The site on this DUF2591 domain-containing protein posed a mixed chemical problem. Aliphatic and aromatic side chains lay among acidic groups and exposed backbone, so a binder had to cover greasy surface without stranding polar atoms that would otherwise bond to water.

Target sequence: MTKVDASQLTGAALDWAVAKALGYTIFMANHDCGPYCWPGNGHLAALTSQHTVIIVGVTGHISIEGPDNVETWQPTTKWCQCGPLITRYLIELSHELVGNDKSVWYGHSDMLDEWYSATSPTVAVCIAAVITMLGKSVEVPTELLKE

The starting design was an 89-residue minibinder: GEVLEEVELTDKEKLKVYKLLAIFLGEDLSEVKEMFPEQEYYYSPESDNLFVIAKNDFYEINQKGNVTLLASDETLEEVLSDYGLVPNQ

Predicted starting complex, target first:
């Protein structure tokens, strides 16, 4: 685990932090027994909860796993996963042009002291949600901070 | 090498294998089911691991649910032979 500035989170580390902020149970495939412990003698036993869990794979890919499904967990790019954060945390979005015809996006909520910038609206929402729930300094798995 | 026994899995057990492959590959479950509509399952009493032949891939899954790709495409036939298996026709 590495302590980082939440406002600077991107990619998988930010995706992970959103799952943490939402209170998901998170398994690391190389470190935890996980929900998929294999029984001996060719029989499979589920150590799965009947609830949704987050699984960080060996490559750093993050999956959301339910009883009958597995999908990529990536609220930083998937609006269907990001959008509920707006309602849950009452997040405001805005944008402005900066001197190179680029847009900067800002996320905010009444619980925050400032607006947090990002290069995309989904990232801005995710940062605002993470800071709301976990604060400006968060611990993330060191493995997810690699390029 | 290891001696593998062919095994039949229940639908529930097959679903778990599909989920583990999806997590390993970084794909959605529906994509993995489309990629690998049929799978062959083997068990090693020595290692207590499950082995899966899926299309042109050969996987090993340990008791913690960790997946290893043992062979793919060009290397598949040689590696299967080392385990006493034959490739699909």
């Amino acid at each position: 685990m590495t302590k980082v500035d939440a406002s600077q989170l991107t990619g998988a580390a930010l995706d992970w932090a959103v799952a943490k902020a939402l209170g998901y149970t998170i398994f690391m495939a190389n470190h935890d027994c996980g929900p998929y412990c294999w029984p001996g003698n060719g029989h499979l036993a589920a150590l799965t909860s009947q609830h949704t869990v987050i699984i960080v794979g060996v490559t750093g890919h993050i999956s959301i796993e339910g009883p009958d499904n597995v999908e990529t967990w990536q609220p930083t790019t998937k609006w269907c996963q990001c959008g509920p954060l707006i309602t849950r945390y009452l997040i405001e979005l805005s944008h402005e042009l900066v001197g190179n015809d680029k847009s900067v996006w800002y996320g905010h909520s009444d619980m925050l002291d400032e607006w947090y910038s990002a290069t995309s609206p989904t990232v801005a929402v995710c940062i605002a949600a993470v800071i709301t729930m976990l604060g400006k300094s968060v611990e993330v798995p060191t493995e997810l901070l690699k390029e | 090498g290891e001696v593998l026994e062919e095994v039949e899995l229940t639908d529930k057990e097959k679903l778990k294998v599909y989920k583990l492959l999806a997590i390993f590959l970084g794909e959605d479950l529906s994509e993995v089911k489309e990629m690998f509509p049929e799978q062959e399952y083997y068990y090693s009493p020595e290692s207590d691991n499950l082995f899966v032949i899926a299309k042109n891939d050969f996987y090993e899954i340990n008791q913690k649910g960790n997946v290893t790709l043992l062979a793919s495409d060009e290397t598949l036939e040689e590696v299967l032979s080392d385990y006493g298996l034959v490739p699909n026709q």

All structures and binding effects described here were computed, not measured. Each mutant was compared with the parent sequence, meaning the best design up to that point.

## Mutant 1: K16R/F24L

Both mutations lay in the binder's first helix, where Lys16 rested on target Ala46 and Phe24 made no lasting contact. The pair left predicted binding about the same and was not kept. Arg16 hydrogen-bonded to the backbone of target Tyr36, Cys37 and Leu47 and packed against Tyr36 and Trp38, while Leu24 stayed unengaged. The cost of ordering a long side chain may have offset those gains.

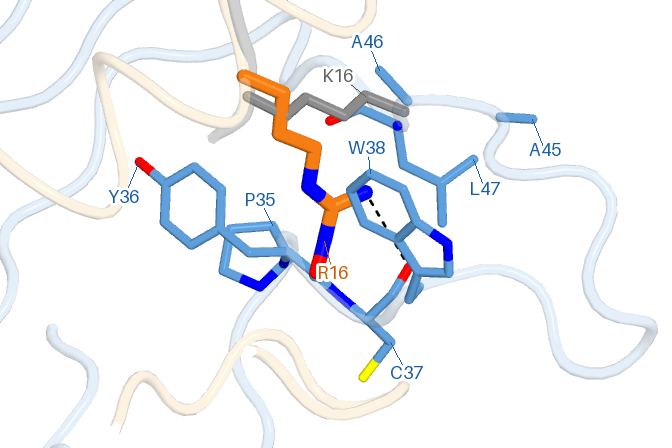
K16R near target Tyr36, Trp38 and Leu47, with the old side chain gray, the new one orange and target residues blue. The close-ups each come from a single predicted structure, whose polar contacts are dashed; the text follows the consensus of the predictions, so the two can differ.

## Mutant 2: K19L/D28A

Lys19, in the first helix, formed a salt bridge with target Glu65 and hydrogen bonds to the Gly66 and Pro67 backbone. Binder loop residue Asp28 lay against target Glu71 and bonded to the Thr72 backbone. What K19L/D28A did to predicted binding was weaken it greatly. No reliable complex emerged, plausibly because neither new side chain could make those polar bonds.

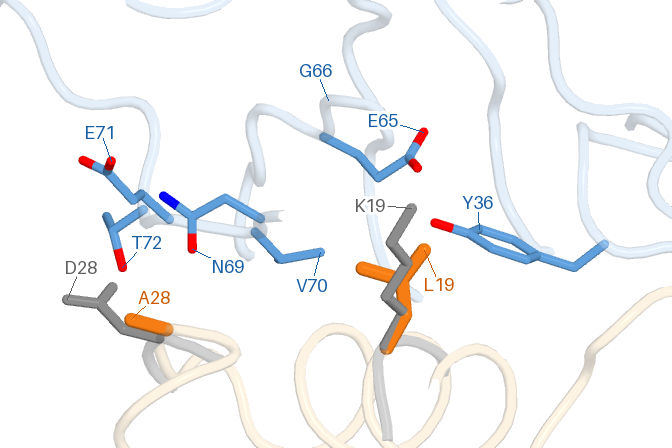
K19L/D28A overlaid on the parent pose, near target Glu65, Glu71 and Thr72.

## Mutant 3: Y43K/I61E/K64L

On the binder's strands, Tyr43 covered target Gly42 and Ile61 grazed target Trp38, while loop residue Lys64 brushed target Cys33, Tyr36 and Cys37. The mutant was predicted to be far looser than the parent sequence. Its placement was uncertain, so contacts offered no explanation, though new charges may have disturbed the sheet.

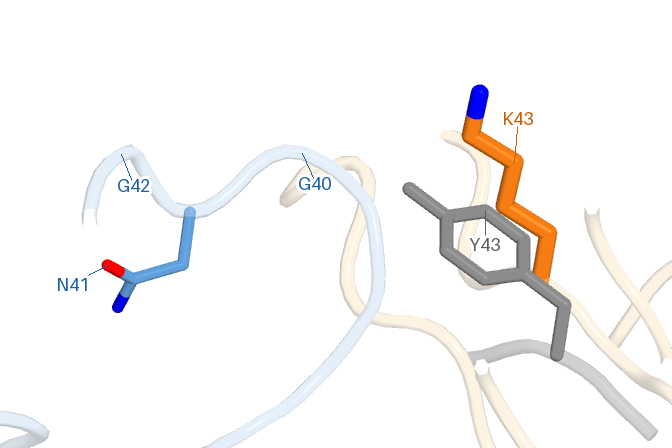
Y43K beside target Gly40, Asn41 and Gly42.

## Mutant 4: K19R/D48W

These mutations replaced Lys19, the partner of target Glu65, and second-strand Asp48, which met target Gly40. On this prediction, they made binding much weaker. No dependable pose was found. Arginine kept the charge but may have fitted the lysine's niche poorly, or tryptophan may have been too bulky.

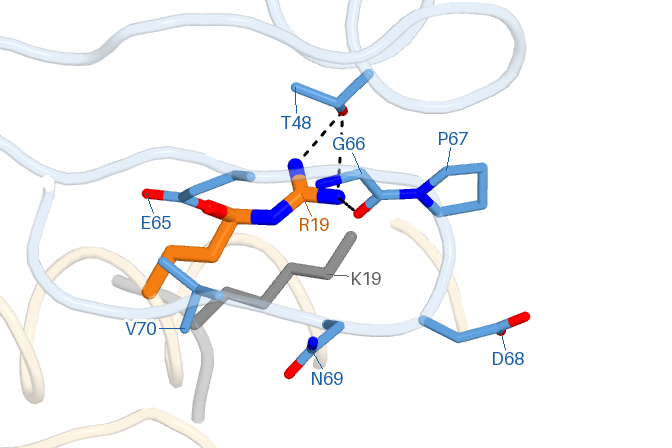
K19R near target Glu65, Gly66 and Pro67.

## Mutant 5: F24V/D28E

Phe24 had no steady partner, whereas Asp28 held the backbone of target Thr72. Changing both badly hurt predicted binding. The binder's position became uncertain, possibly because valine suits helices poorly or because the longer acid strained the loop.

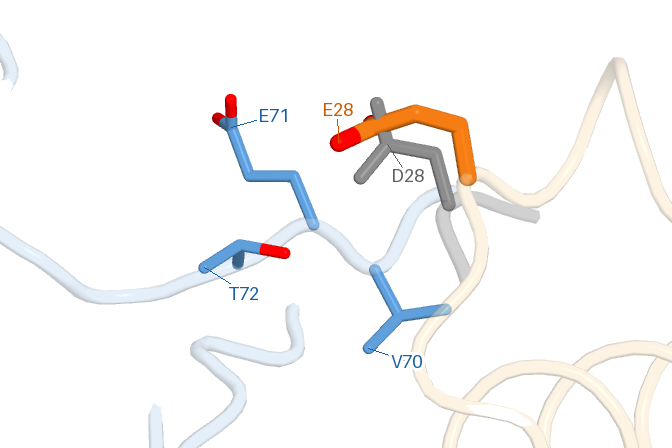
D28E beside target Val70, Glu71 and Thr72.

## Mutant 6: K16A/D48S/N66Y

Lys16 touched target Ala46, Asp48 touched target Gly40, and fourth-strand Asn66 skimmed target Ala29 and Asn30. The effect on predicted binding was to strengthen it, and this mutant became the parent sequence.

Tyr66 lay against target Asn30 and His31 and bonded to the His31 backbone, while binder Val67 gained a backbone hydrogen bond to Asn30. Ala16 and Ser48 made only glancing contacts. The ring's coverage of this target loop may have helped, although no mutation was tested alone.

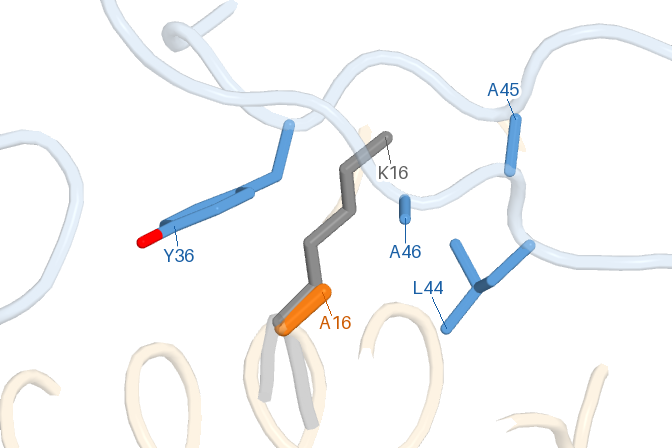
K16A near target Leu44, Ala45 and Ala46.

## Mutant 7: E13A/L50G

First-helix Glu13 leaned on target Leu44, which second-strand Leu50 just reached. The modelled binder was looser than its parent. Ala13 scarcely met Leu44, Gly50 grazed target Trp38, and the hydrogen bonds to target Asn30 and His31 vanished, though one to Asp32 appeared. Reduced cover for Leu44, or a floppier strand, could have been responsible.

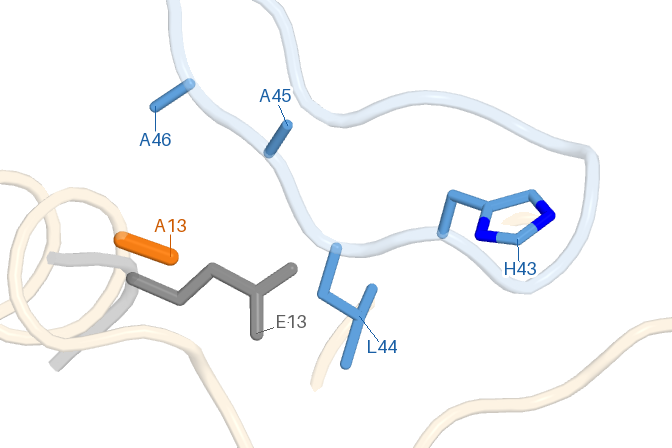
E13A near target His43, Leu44 and Ala45.

## Mutant 8: E13D/L50N

The same two neighbours of target Leu44, Glu13 and Leu50, became aspartate and asparagine. By this prediction binding grew stronger, and both mutations were carried forward.

Asp13 hydrogen-bonded to the backbone of target Leu44 and Ala45, and binder Asp13, Ala16 and Asn50 all packed around Leu44. Binder Lys19 added a bond to the backbone of target Ser49. The shorter acid may have let the helix settle closer, though its share could not be separated from that of Asn50.

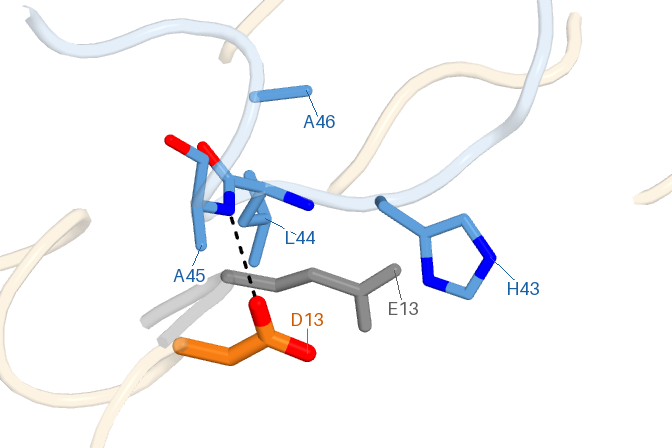
E13D near target Leu44, Ala45 and Ala46.

## Mutant 9: K19R/Y66N

Lys19 now linked target Glu65 with the Ser49, Gly66 and Pro67 backbone, and Tyr66 contacted target Asn30 and Asp32. Replacing them severely hurt predicted binding. No trustworthy pose remained. As in mutant 4, positive charge at position 19 seemed insufficient, though losing the tyrosine may also have mattered.

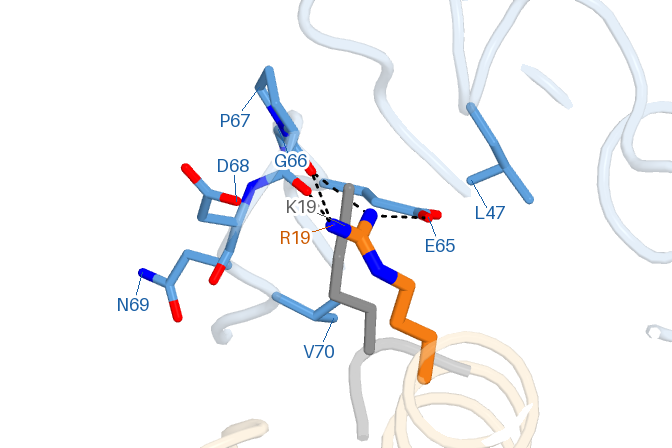
K19R among target Glu65, Pro67 and Val70.

## Mutant 10: D28T/L29V

Asp28 bonded to target Thr72 despite the nearby negative charge of Glu71. Second-helix Leu29 lay on target Asn69 and Val70, pairing backbones with the latter. What the mutations did was weaken predicted binding sharply. Val29 kept that pairing, but Thr28 lost the Thr72 bond, suggesting that relieving charge repulsion was poor compensation.

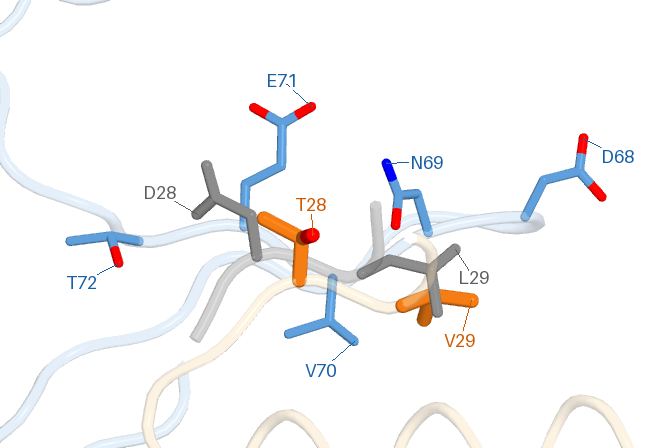
D28T/L29V beside target Asn69, Val70, Glu71 and Thr72.

## Mutant 11: D28H/Y66A

Asp28 and Tyr66 each held target backbone, at Thr72 and Asp32 respectively. This binder was computed to be much looser than the parent sequence. It could not be placed reliably, perhaps because two separate anchors had changed together.

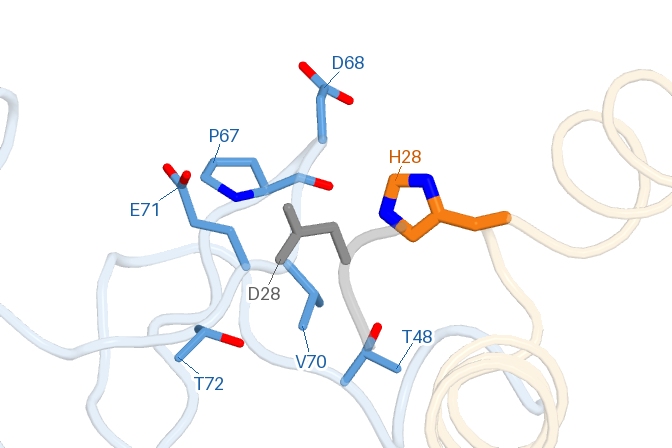
D28H overlaid on the parent pose, near target Val70, Glu71 and Thr72.

## Mutant 12: G26Q/Q63M/G65W

In the binder's loops, the Gly26 backbone bonded to target His61, and Gln63 bonded to the backbone of target Gly40. Fourth-strand Gly65 brushed target Leu47. The prediction was for far weaker binding. Gln26 reached target Thr59 and His61, but Met63 lost the Gly40 bond and Trp65 found no steady partner. Replacing glycines may also have strained the backbone.

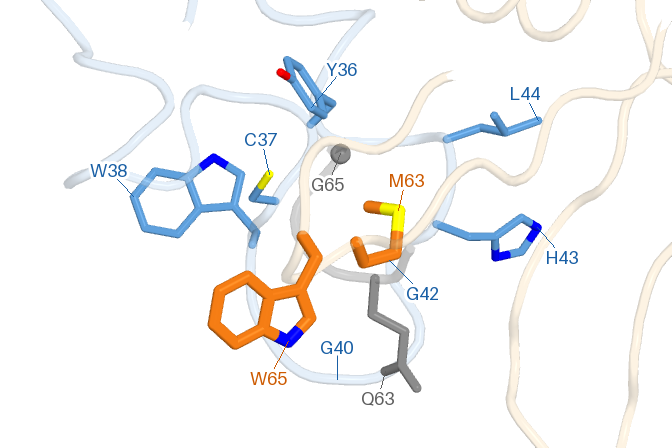
Q63M/G65W near target Trp38, Gly40 and Leu44.

## Mutant 13: L9V/Q63L

Loop residue Leu9 helped cover target Leu44, while Gln63 held target Gly40. These mutations hurt predicted binding. Val9 lost steady contact, and Leu63 lay against target Trp38 instead of Gly40. Greasy contact there apparently did not repay the lost packing and hydrogen bond.

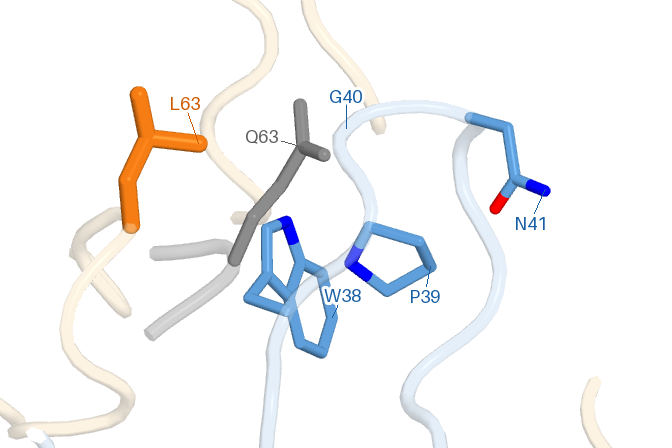
Q63L beside target Trp38, Pro39 and Gly40.

## Mutant 14: K19L/Q63F/K64R

Lys19 paired with target Glu65, Gln63 bonded to target Gly40, and Lys64 skimmed target Tyr36 and Leu47. The combined effect was to weaken predicted binding greatly. No convincing pose emerged, consistent with loss of the Lys19 network, although the other mutations may have contributed.

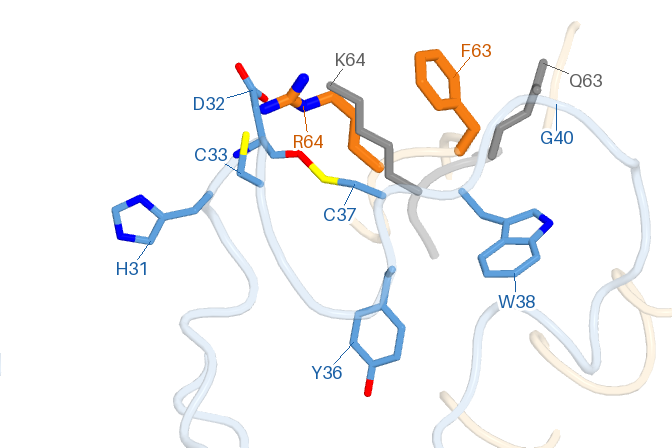
Q63F/K64R overlaid on the parent pose, near target Cys33, Trp38 and Gly40.

## Mutant 15: D13N/D28E/Q63K

All three original side chains bonded to target backbone: Asp13 at Leu44 and Ala45, Asp28 at Thr72, and Gln63 at Gly40. The mutant was expected to bind far more loosely than its parent. Glu28 still held Thr72, but Asn13 and Lys63 lost their bonds and the binder shifted. Keeping the Thr72 bond was apparently not enough.

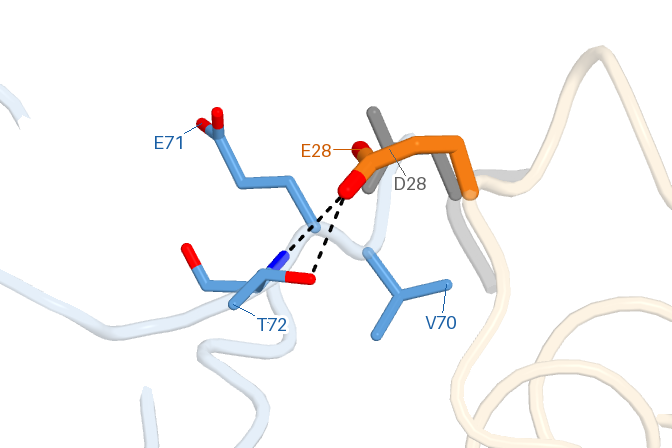
D28E near target Val70, Glu71 and Thr72.

## Mutant 16: F51Y/A71G

Neither Phe51, in the binder's second strand, nor Ala71, in its fourth, steadily touched the target. On this prediction, F51Y/A71G made binding stronger, and the mutant became the parent sequence.

The new residues also stayed out of contact, yet binder Val17, Leu20 and Lys64 gained packing against target Leu44, Leu47 and Cys33, respectively. Direct contacts did not explain the gain; a subtle adjustment of the fold was one possibility.

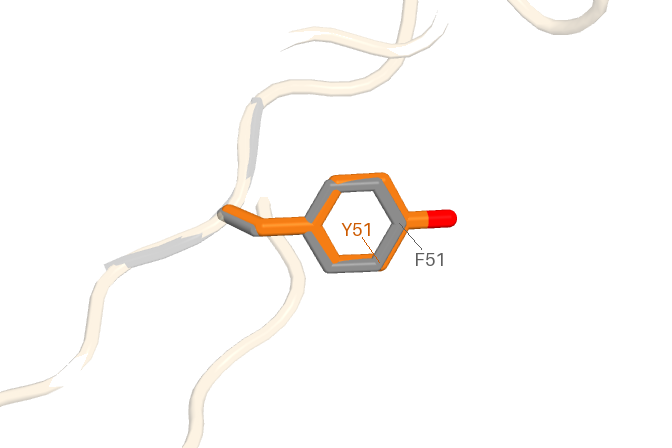
F51Y, with no target residue near enough to be drawn.

## Mutant 17: L9I/D13P/L29Y

Leu9 and Asp13 flanked target Leu44, and Leu29 lay along target Asn69 and Val70. The three mutations greatly hurt predicted binding. No reliable arrangement was found. Proline could not reproduce aspartate's hydrogen bonding, and tyrosine may have crowded the target strand.

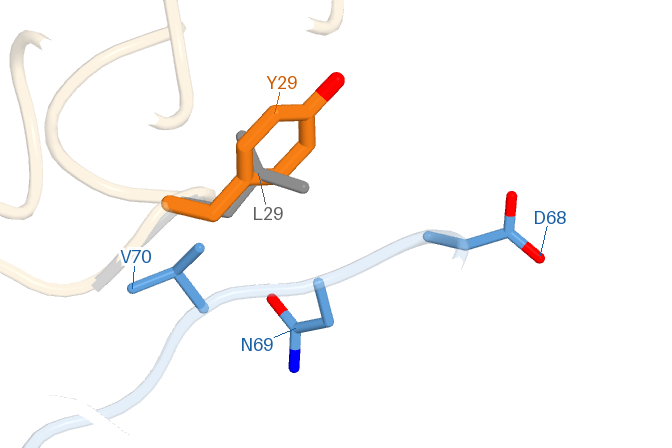
L29Y beside target Asp68, Asn69 and Val70.

## The resulting design

Mutant 16 was the best overall, carrying E13D/K16A/D48S/L50N/F51Y/N66Y/A71G. Its interface was modelled with confidence, and its predicted binding was far better than at the start.

Final sequence: GEVLEEVELTDKDKLAVYKLLAIFLGEDLSEVKEMFPEQEYYYSPESSNNYVIAKNDFYEINQKGYVTLLGSDETLEEVLSDYGLVPNQ

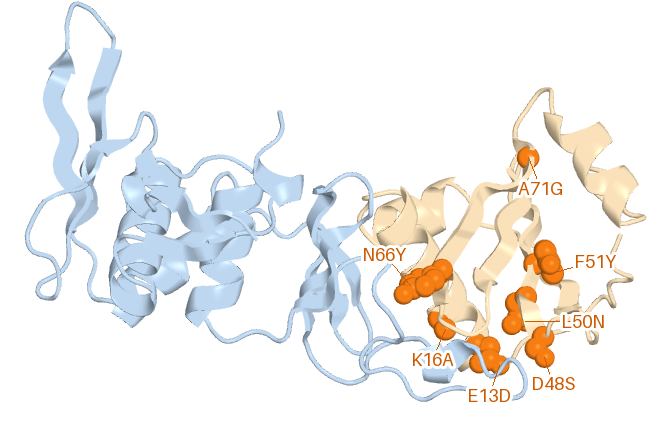
The final complex, with the target pale blue, the binder pale orange and side chains that differ from the start as orange spheres.

## What this target wanted

Because mutations always came in groups, the preferences at single positions remained inferences. The predictions favored lysine at binder position 19, joining target Glu65 to nearby backbone, and aspartate at 28, reaching the backbone of target Thr72. Binder Ala22, Ile23 and Leu29 supplied aliphatic cover for target Val70, with Leu29 also pairing with its backbone.

Around target Leu44, the predictions favored a close collar of binder residues: aliphatic Leu9, Val17 and Ile61, small Ala16, and compact, polar Asp13 and Asn50. They also favored aromatic Tyr66 against target His31, glutamine at binder position 63, and the binder's Tyr51/Gly71 pair outside the interface.

The combinations they disfavored replaced binder Lys19 or Asp28, even with the same charge, put bulk on binder Gly26 and Gly65, or stripped cover from target Leu44. Overall, they favored well-placed hydrogen bonds to target backbone, supported by snug packing, over simply adding larger or greasier side chains.